Side-chain requirements of a minibinder for a putative pyridoxamine 5'-phosphate oxidase domain

A binder at this site must cover exposed tryptophans and aliphatic side chains while accommodating the arginines and acidic residues around them. The target is a pyridoxamine 5'-phosphate oxidase putative domain-containing protein, possibly represented by a single domain. Every statement about binding rests on a predicted interface score, and the structures too are computed rather than measured.

Target sequence: MDERQGSGPEHRAGPTERAHRTRPAEQDHRTRLTEQECREVLARTPAARLAVTRRGLPRIELVGLVHFDGEPVALLPEDSPVARALSEVISPRRLVALQTDDLTDSRREVHSVTAVARPRWIVGFDDVRECRRIAEARGLDVRSDTWFLAMTHPVLAGRRVSLRSVGQVPQDHARR

Starting binder: DDDDDIYEIGEMIFIILFSARRKGGNKKEVKRELLKIIEENPGNPRKILRDLRRIKRRIARRR

Co-folded model of the target and the binder:
């Protein structure tokens, strides 16, 4: 009897039973960031890890992150190993991955966002000047030899990752 | 197509500038030359690419 009532719109079974029966798609909705949430994380985080494959090997570099003209933009130093890898072959269909993490105010979870995109170098003088201005305004140290790499039309995926550990202070009890 | 050519222009400009910096070339002169090519050929990405390839070869030949 109760199982038939619980199989339809029934979601009022005790929390333990519902958690036990939660399907992957339903749990994805609870931990998955919306596209807008992903954009907001990208917009407010100042750094990311940029990943490319060179000759079958992954290369990962920590890069500065800004937002310009509606797209995430990575800041790479003059001698960036990722910039070097990208300079070796012109590949108009190459994709790269960028991932950033934002620790929430409660410090109980991280909002992690991955962007997969076609990389595009920002090379126009006015655009480079604006990217430099934006980066300096958010406190990044922008050297004269910095390269700017835009993530064009990124495919965004984001998740809430729990950071539960002994000694973590709950938000409502934090002494901040 | 034109979208692929426009994308390749950006990659080529990056490669030219990246190579010029590594070889200690005059980056101001290279930047000016690149700007002139773009400004002289609006709407003609294939011609821009041909000119950029000449510059890239010239930089590659320097020791």
């Amino acid at each position: 009897m109760d199982e038939r009532q619980g199989s339809g719109p029934e979601h009022r079974a005790g929390p333990t039973e519902r958690a036990h029966r939660t399907r992957p798609a339903e749990q994805d909705h609870r931990t998955r960031l919306t596209e807008q949430e992903c954009r907001e994380v990208l917009a407010r985080t100042p750094a990311a890890r940029l990943a490319v494959t060179r000759r079958g090997l992954p290369r990962i570099e920590l890069v500065g992150l800004v937002h310009f003209d509606g797209e995430p933009v990575a800041l790479l130093p003059e001698d960036s190993p990722v910039a070097r890898a990208l300079s070796e072959v012109i590949s108009p269909r190459r994709l790269v991955a960028l991932q950033t993490d934002d620790l929430t105010d409660s410090r109980r979870e991280v909002h992690s966002v991955t962007a997969v995109a076609r990389p595009r170098w920002i090379v126009g003088f006015d655009d480079v000047r604006e990217c430099r201005r934006i980066a300096e305004a958010r406190g990044l140290d922008v050297r004269s030899d910095t390269w700017f790499l835009a993530m064009t039309h990124p495919v965004l995926a984001g998740r809430r990752v729990s950071l539960r550990s002994v000694g973590q202070v709950p938000q409502d009890h934090a002494r901040r | 197509d034109d979208d692929d050519d426009i994308y390749e222009i950006g990659e080529m400009i990056f490669i030219i500038l990246f190579s010029a910096r590594r070889k200690g070339g005059n980056k101001k002169e290279v930047k000016r030359e690149l700007l002139k090519i773009i400004e002289e050929n609006p709407g003609n990405p294939r011609k821009i690419l041909r000119d950029l390839r000449r510059i890239k070869r010239r930089i590659a030949r320097r020791r």

The binder has 63 residues, so all higher residue numbers belong to the target. Initially, its first helix lays Y7 against target P92, R118 and R120, and F14 against A83, S87, W121 and W147. Each variant is made from and compared with the template, the best design so far.

L35N, in the second helix, has a large positive predicted effect and enters the template. The leucine has no steady target contact, and the asparagine only grazes target F125. Elsewhere, binder D4 gains contact with P92 and R93 and Y7 hydrogen-bonds to T152, while F18 leaves A83, R84 and S87. The benefit may therefore be indirect, through the seating of the first helix.

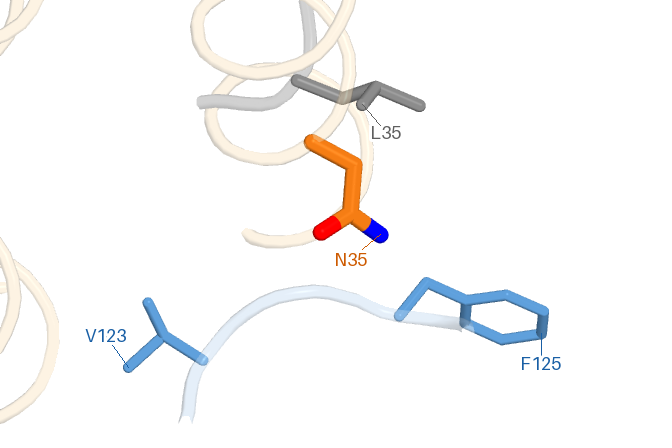
L35N near target V123 and F125, with the old side chain gray, the new one orange and target residues blue. In every panel, a dashed line is a polar contact in that particular model; some don't hold up in repeat predictions, and the text doesn't count them.

D4E+E8D+G10S is inferior by the score. Binder D4 forms salt bridges with target R93 and R118, which the longer glutamate merely brushes. The shortened side chain at position 8 loses I90, and S10, like the glycine, makes only marginal contact. The salt bridge from binder E11 to R94 also disappears, so lost charge pairing is a plausible cause.

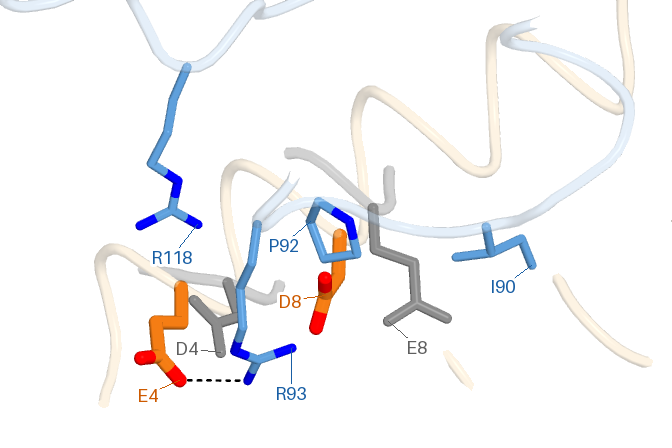
D4E and E8D with target I90, P92, R93 and R118.

Y7R+N35L is computed to be unfavorable. Arginine keeps the hydrogen bond to target T152 and adds one to the R118 backbone, but gives up the ring's packing against P119 and R120 and brings positive charge close to R118 and R120. Repulsion may contribute, although undoing the helpful L35N could itself explain the decline.

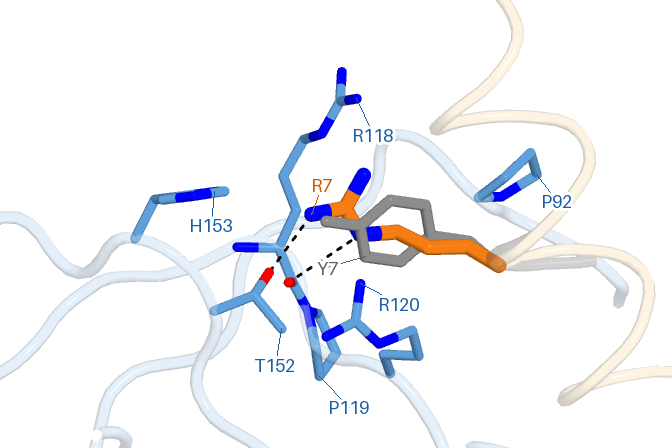
Y7R with target P92, R118, P119, R120, T152 and H153.

I6M+F14Y+I15F is predicted to be strongly deleterious, and the binder cannot be placed reliably. In the template, I6 skims target R120, F14 nestles among E78, A83, S87, W121 and W147, and I15 rests on S87 and I90. An added hydroxyl at position 14 or a ring at 15 may crowd this surface, but neither is tested alone.

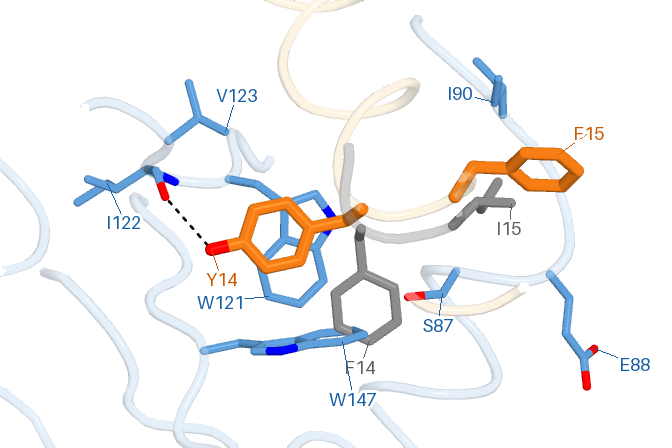
F14Y and I15F with target S87, I90, W121, V123 and W147.

For E11I+F14L+I15Q, the predicted effect is strongly negative. Isoleucine cannot keep the salt bridge of binder E11 to target R94 or its hydrogen bond to the S91 backbone. L14 retains the tryptophans but loses E78, A83 and S87, and Q15 trades nonpolar contact for a hydrogen bond to the S87 backbone. The binder shifts, drawing Y7 away from P92 and R118.

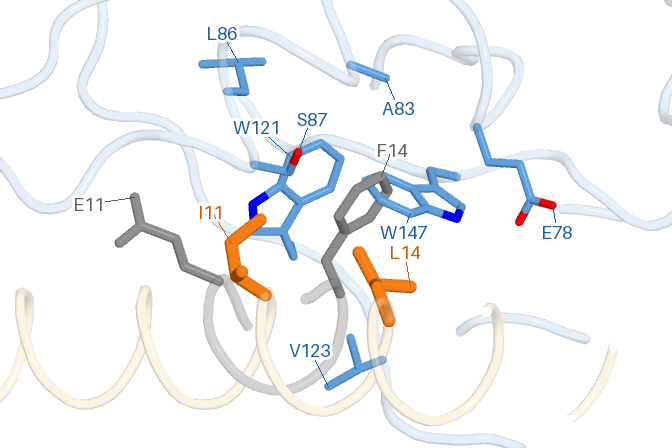
E11I and F14L with target E78, A83, S87, W121 and W147.

F18L alone is far inferior by the score and leaves the binding geometry uncertain. The phenylalanine's only steady partner in the template is target E78, so its contacts do not explain a loss this large.

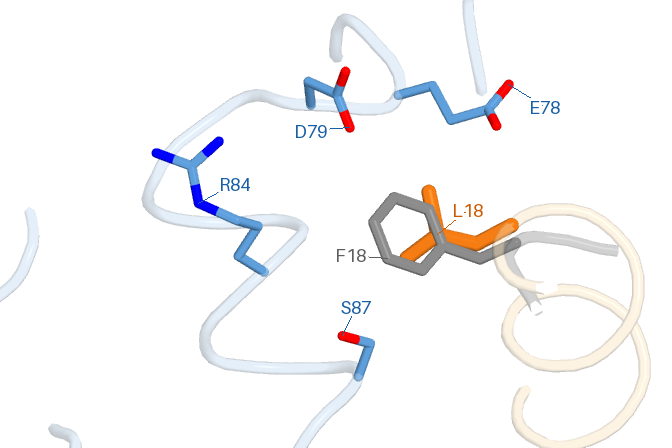
F18L with target E78, D79, R84 and S87.

Y7W+E11Y+F18W is predicted to be very harmful, with no dependable model of the complex. The mutations remove the groups that bond binder Y7 to target T152 and E11 to S91 and R94, and enlarge the ring beside E78. Lost polar pairing and excess bulk are both possible causes.

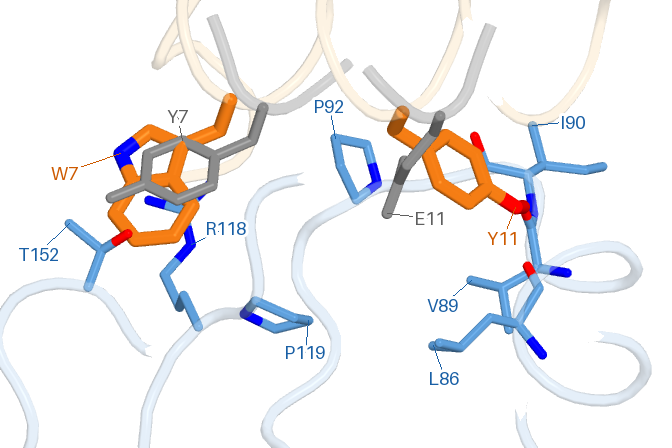
Y7W and E11Y with target L86, I90, P92, R118, P119 and T152.

D4P is computed to be highly unfavorable, and no reliable placement emerges. Proline removes the carboxylate that pairs with target R93 and R118, and it constrains the backbone near the start of the helix. Either change could dislodge this end of the binder.

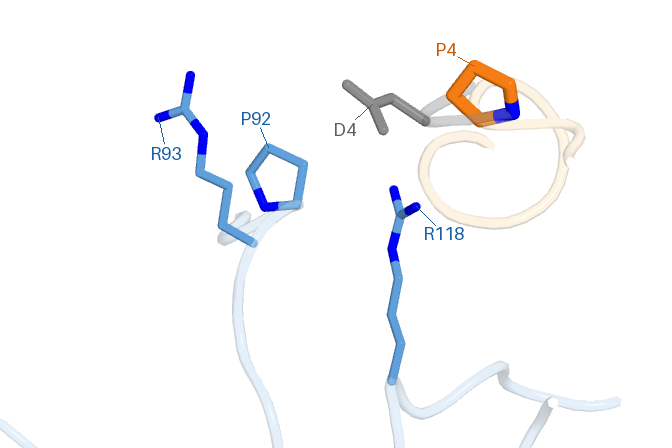
D4P with target P92, R93 and R118.

The predicted effect of I13V+F18P is negative. Valine keeps target V123 and also reaches W147, while proline still touches E78. However, binder D4 packs less against R93, and E11 loses its salt bridge to R94. A proline within the helix may distort it enough to disturb these distant contacts.

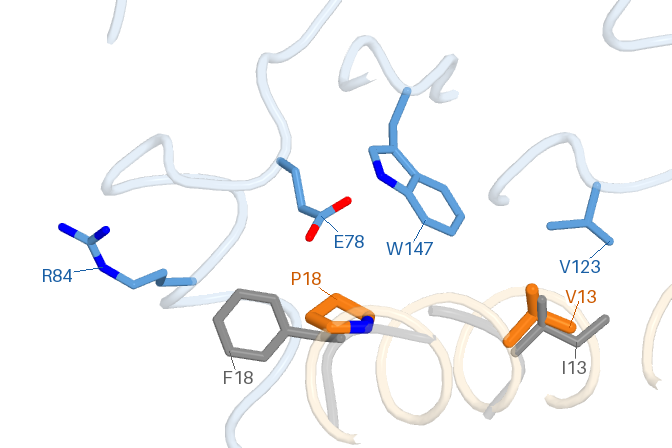
I13V and F18P with target E78, R84, V123 and W147.

Y7K+E8Y proves far inferior by the score, leaving the binder's position unresolved. Lysine replaces the ring lying across target P92 and R118 to R120, while tyrosine replaces a glutamate that leans on I90. As with Y7R, a cation probably suits this arginine-rich patch poorly, though neither mutation is isolated.

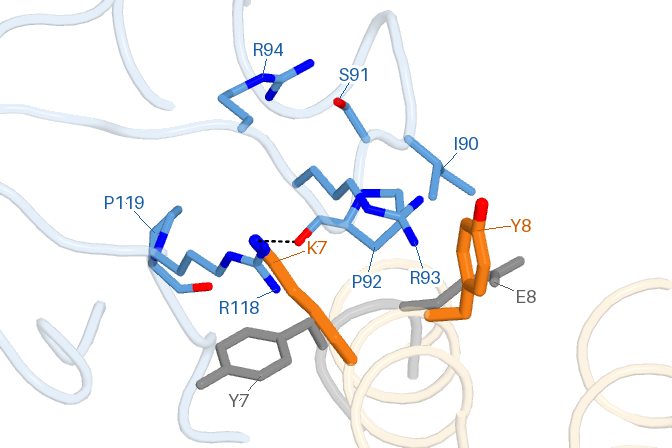
Y7K and E8Y with target I90, P92, R93, R94, R118 and P119.

D4E+F18Y is predicted to be deleterious. Here E4 keeps the salt bridges to target R93 and R118 but loses the aspartate's close packing. Y18 hydrogen-bonds to the E78 backbone and adds contact with A83 and S87. Meanwhile, binder Y7 loses P92, E8 loses I90, and K27 loses its salt bridge to E78, which may outweigh those gains.

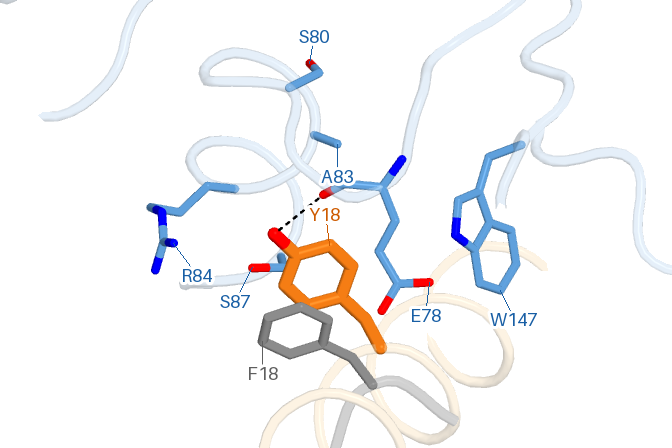
F18Y with target E78, S80, A83, R84, S87 and W147.

F14L on its own has a large negative predicted effect and yields no trustworthy arrangement of the chains. Leucine is hydrophobic but lacks the broad, flat face that spans target A83, S87, W121 and W147. Together with the earlier variants at this position, this suggests that the phenyl ring's shape matters.

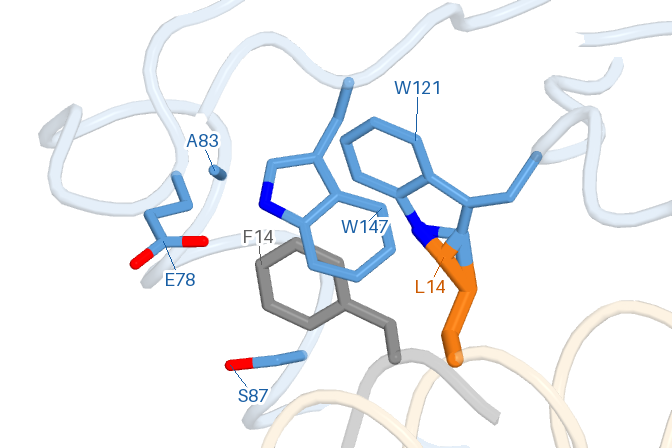
F14L with target E78, A83, S87, W121 and W147.

E8L+L17M+F18L is predicted to be beneficial and becomes the template. Each position keeps its target partner: I90 for L8, W147 for M17 and E78 for L18. Binder I6 gains R120 and I13 gains W147, while D4 loses P92. Leucine may suit nonpolar I90 better than glutamate does, and flexible methionine may adapt to the tryptophan. Since F18L alone scores far worse, its effect evidently depends on one or both accompanying mutations.

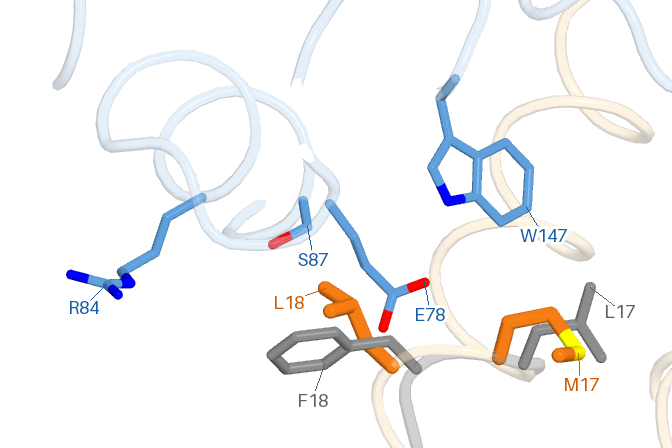
F18L and L17M with target E78, R84, S87 and W147.

I6Q+E11F+E39Q is computed to be strongly unfavorable. The glutamines lose contact with target R120 and F125, respectively. F11 lies against L86, S87, I90, P119 and W121, but sacrifices the bonds to S91 and R94, and binder Y7 moves off R118 and R120. Broader hydrophobic contact apparently fails to compensate.

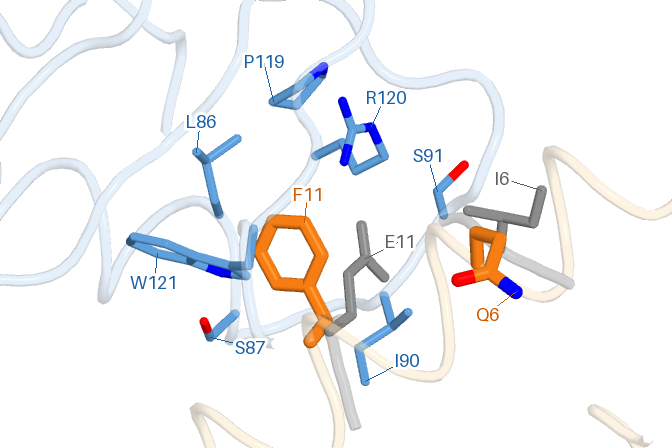
E11F and I6Q with target L86, S87, I90, S91, P119, R120 and W121.

I13E is predicted to be severely harmful, and the docking becomes uncertain. The isoleucine covers target V123 and W147. A carboxylate there would probably have to shed water without gaining a countercharge.

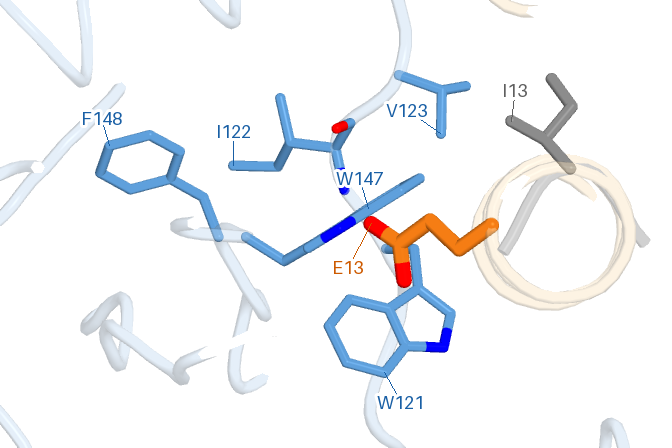
I13E laid onto the template's pose, with target W121, I122, V123, W147 and F148.

I13L+I38L+E39N is inferior by the score. L13 keeps target V123 but loses W147, L38 loosens its contact with V123, and N39 loses the glutamate's light touch on F125. Both isoleucine replacements preserve hydrophobicity, so side-chain shape may matter around V123.

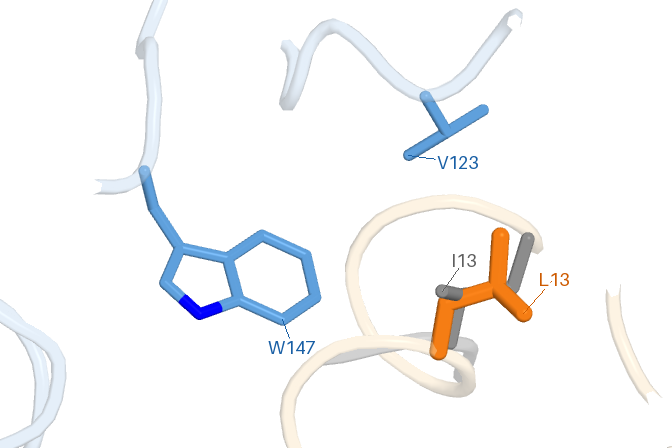
I13L with target V123 and W147.

K27R+K31Y is superior by the score and is carried forward. Arginine preserves the salt bridge to target E78. Whereas K31 has no steady partner, Y31 lies against F125 and hydrogen-bonds to the V123 backbone. Binder R32 and N35 also engage this loop, although I6 loses R120, I13 loses W147 and I15 loses S87. The new contacts point to the tyrosine, but its contribution is not isolated.

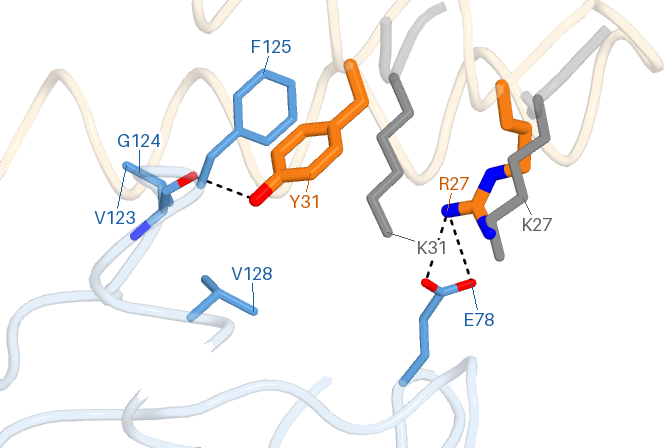
K31Y and K27R with target E78, V123, G124, F125 and V128.

This last template is the best design overall, carrying E8L+L17M+F18L+K27R+K31Y+L35N. It is far superior to the starting binder by the score, and its interface is predicted with confidence.

Final binder: DDDDDIYLIGEMIFIIMLSARRKGGNRKEVYRELNKIIEENPGNPRKILRDLRRIKRRIARRR

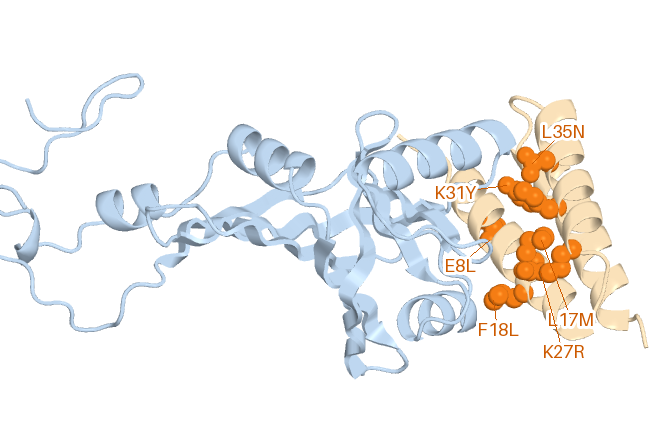
The final complex, with the target pale blue, the binder pale orange and side chains that differ from the start as orange spheres.

The predictions favor a first helix with acidic residues facing the target's arginines: D4 for R93 and R118, and E11 for R94 and the S91 backbone. They favor tyrosine at position 7, across P92 and R118 to R120 and bonded to T152, and phenylalanine at 14, against W121 and W147. Nonpolar L8 and I15 cover I90, I13 covers V123, and M17 covers W147. Target E78 pairs with binder R21 and R27 and touches L18, which is favored only alongside its companion mutations. On the second helix, Y31 and N35 suit the V123 to F125 loop by combining packing with hydrogen bonds to its backbone.

Single mutations argue against proline at binder position 4, an acid at 13 and leucine at 14. Less directly, the combined variants disfavor a cation at 7, a longer acid at 4, proline at 18, and exchanging the polar bonds of E11 for hydrophobic bulk.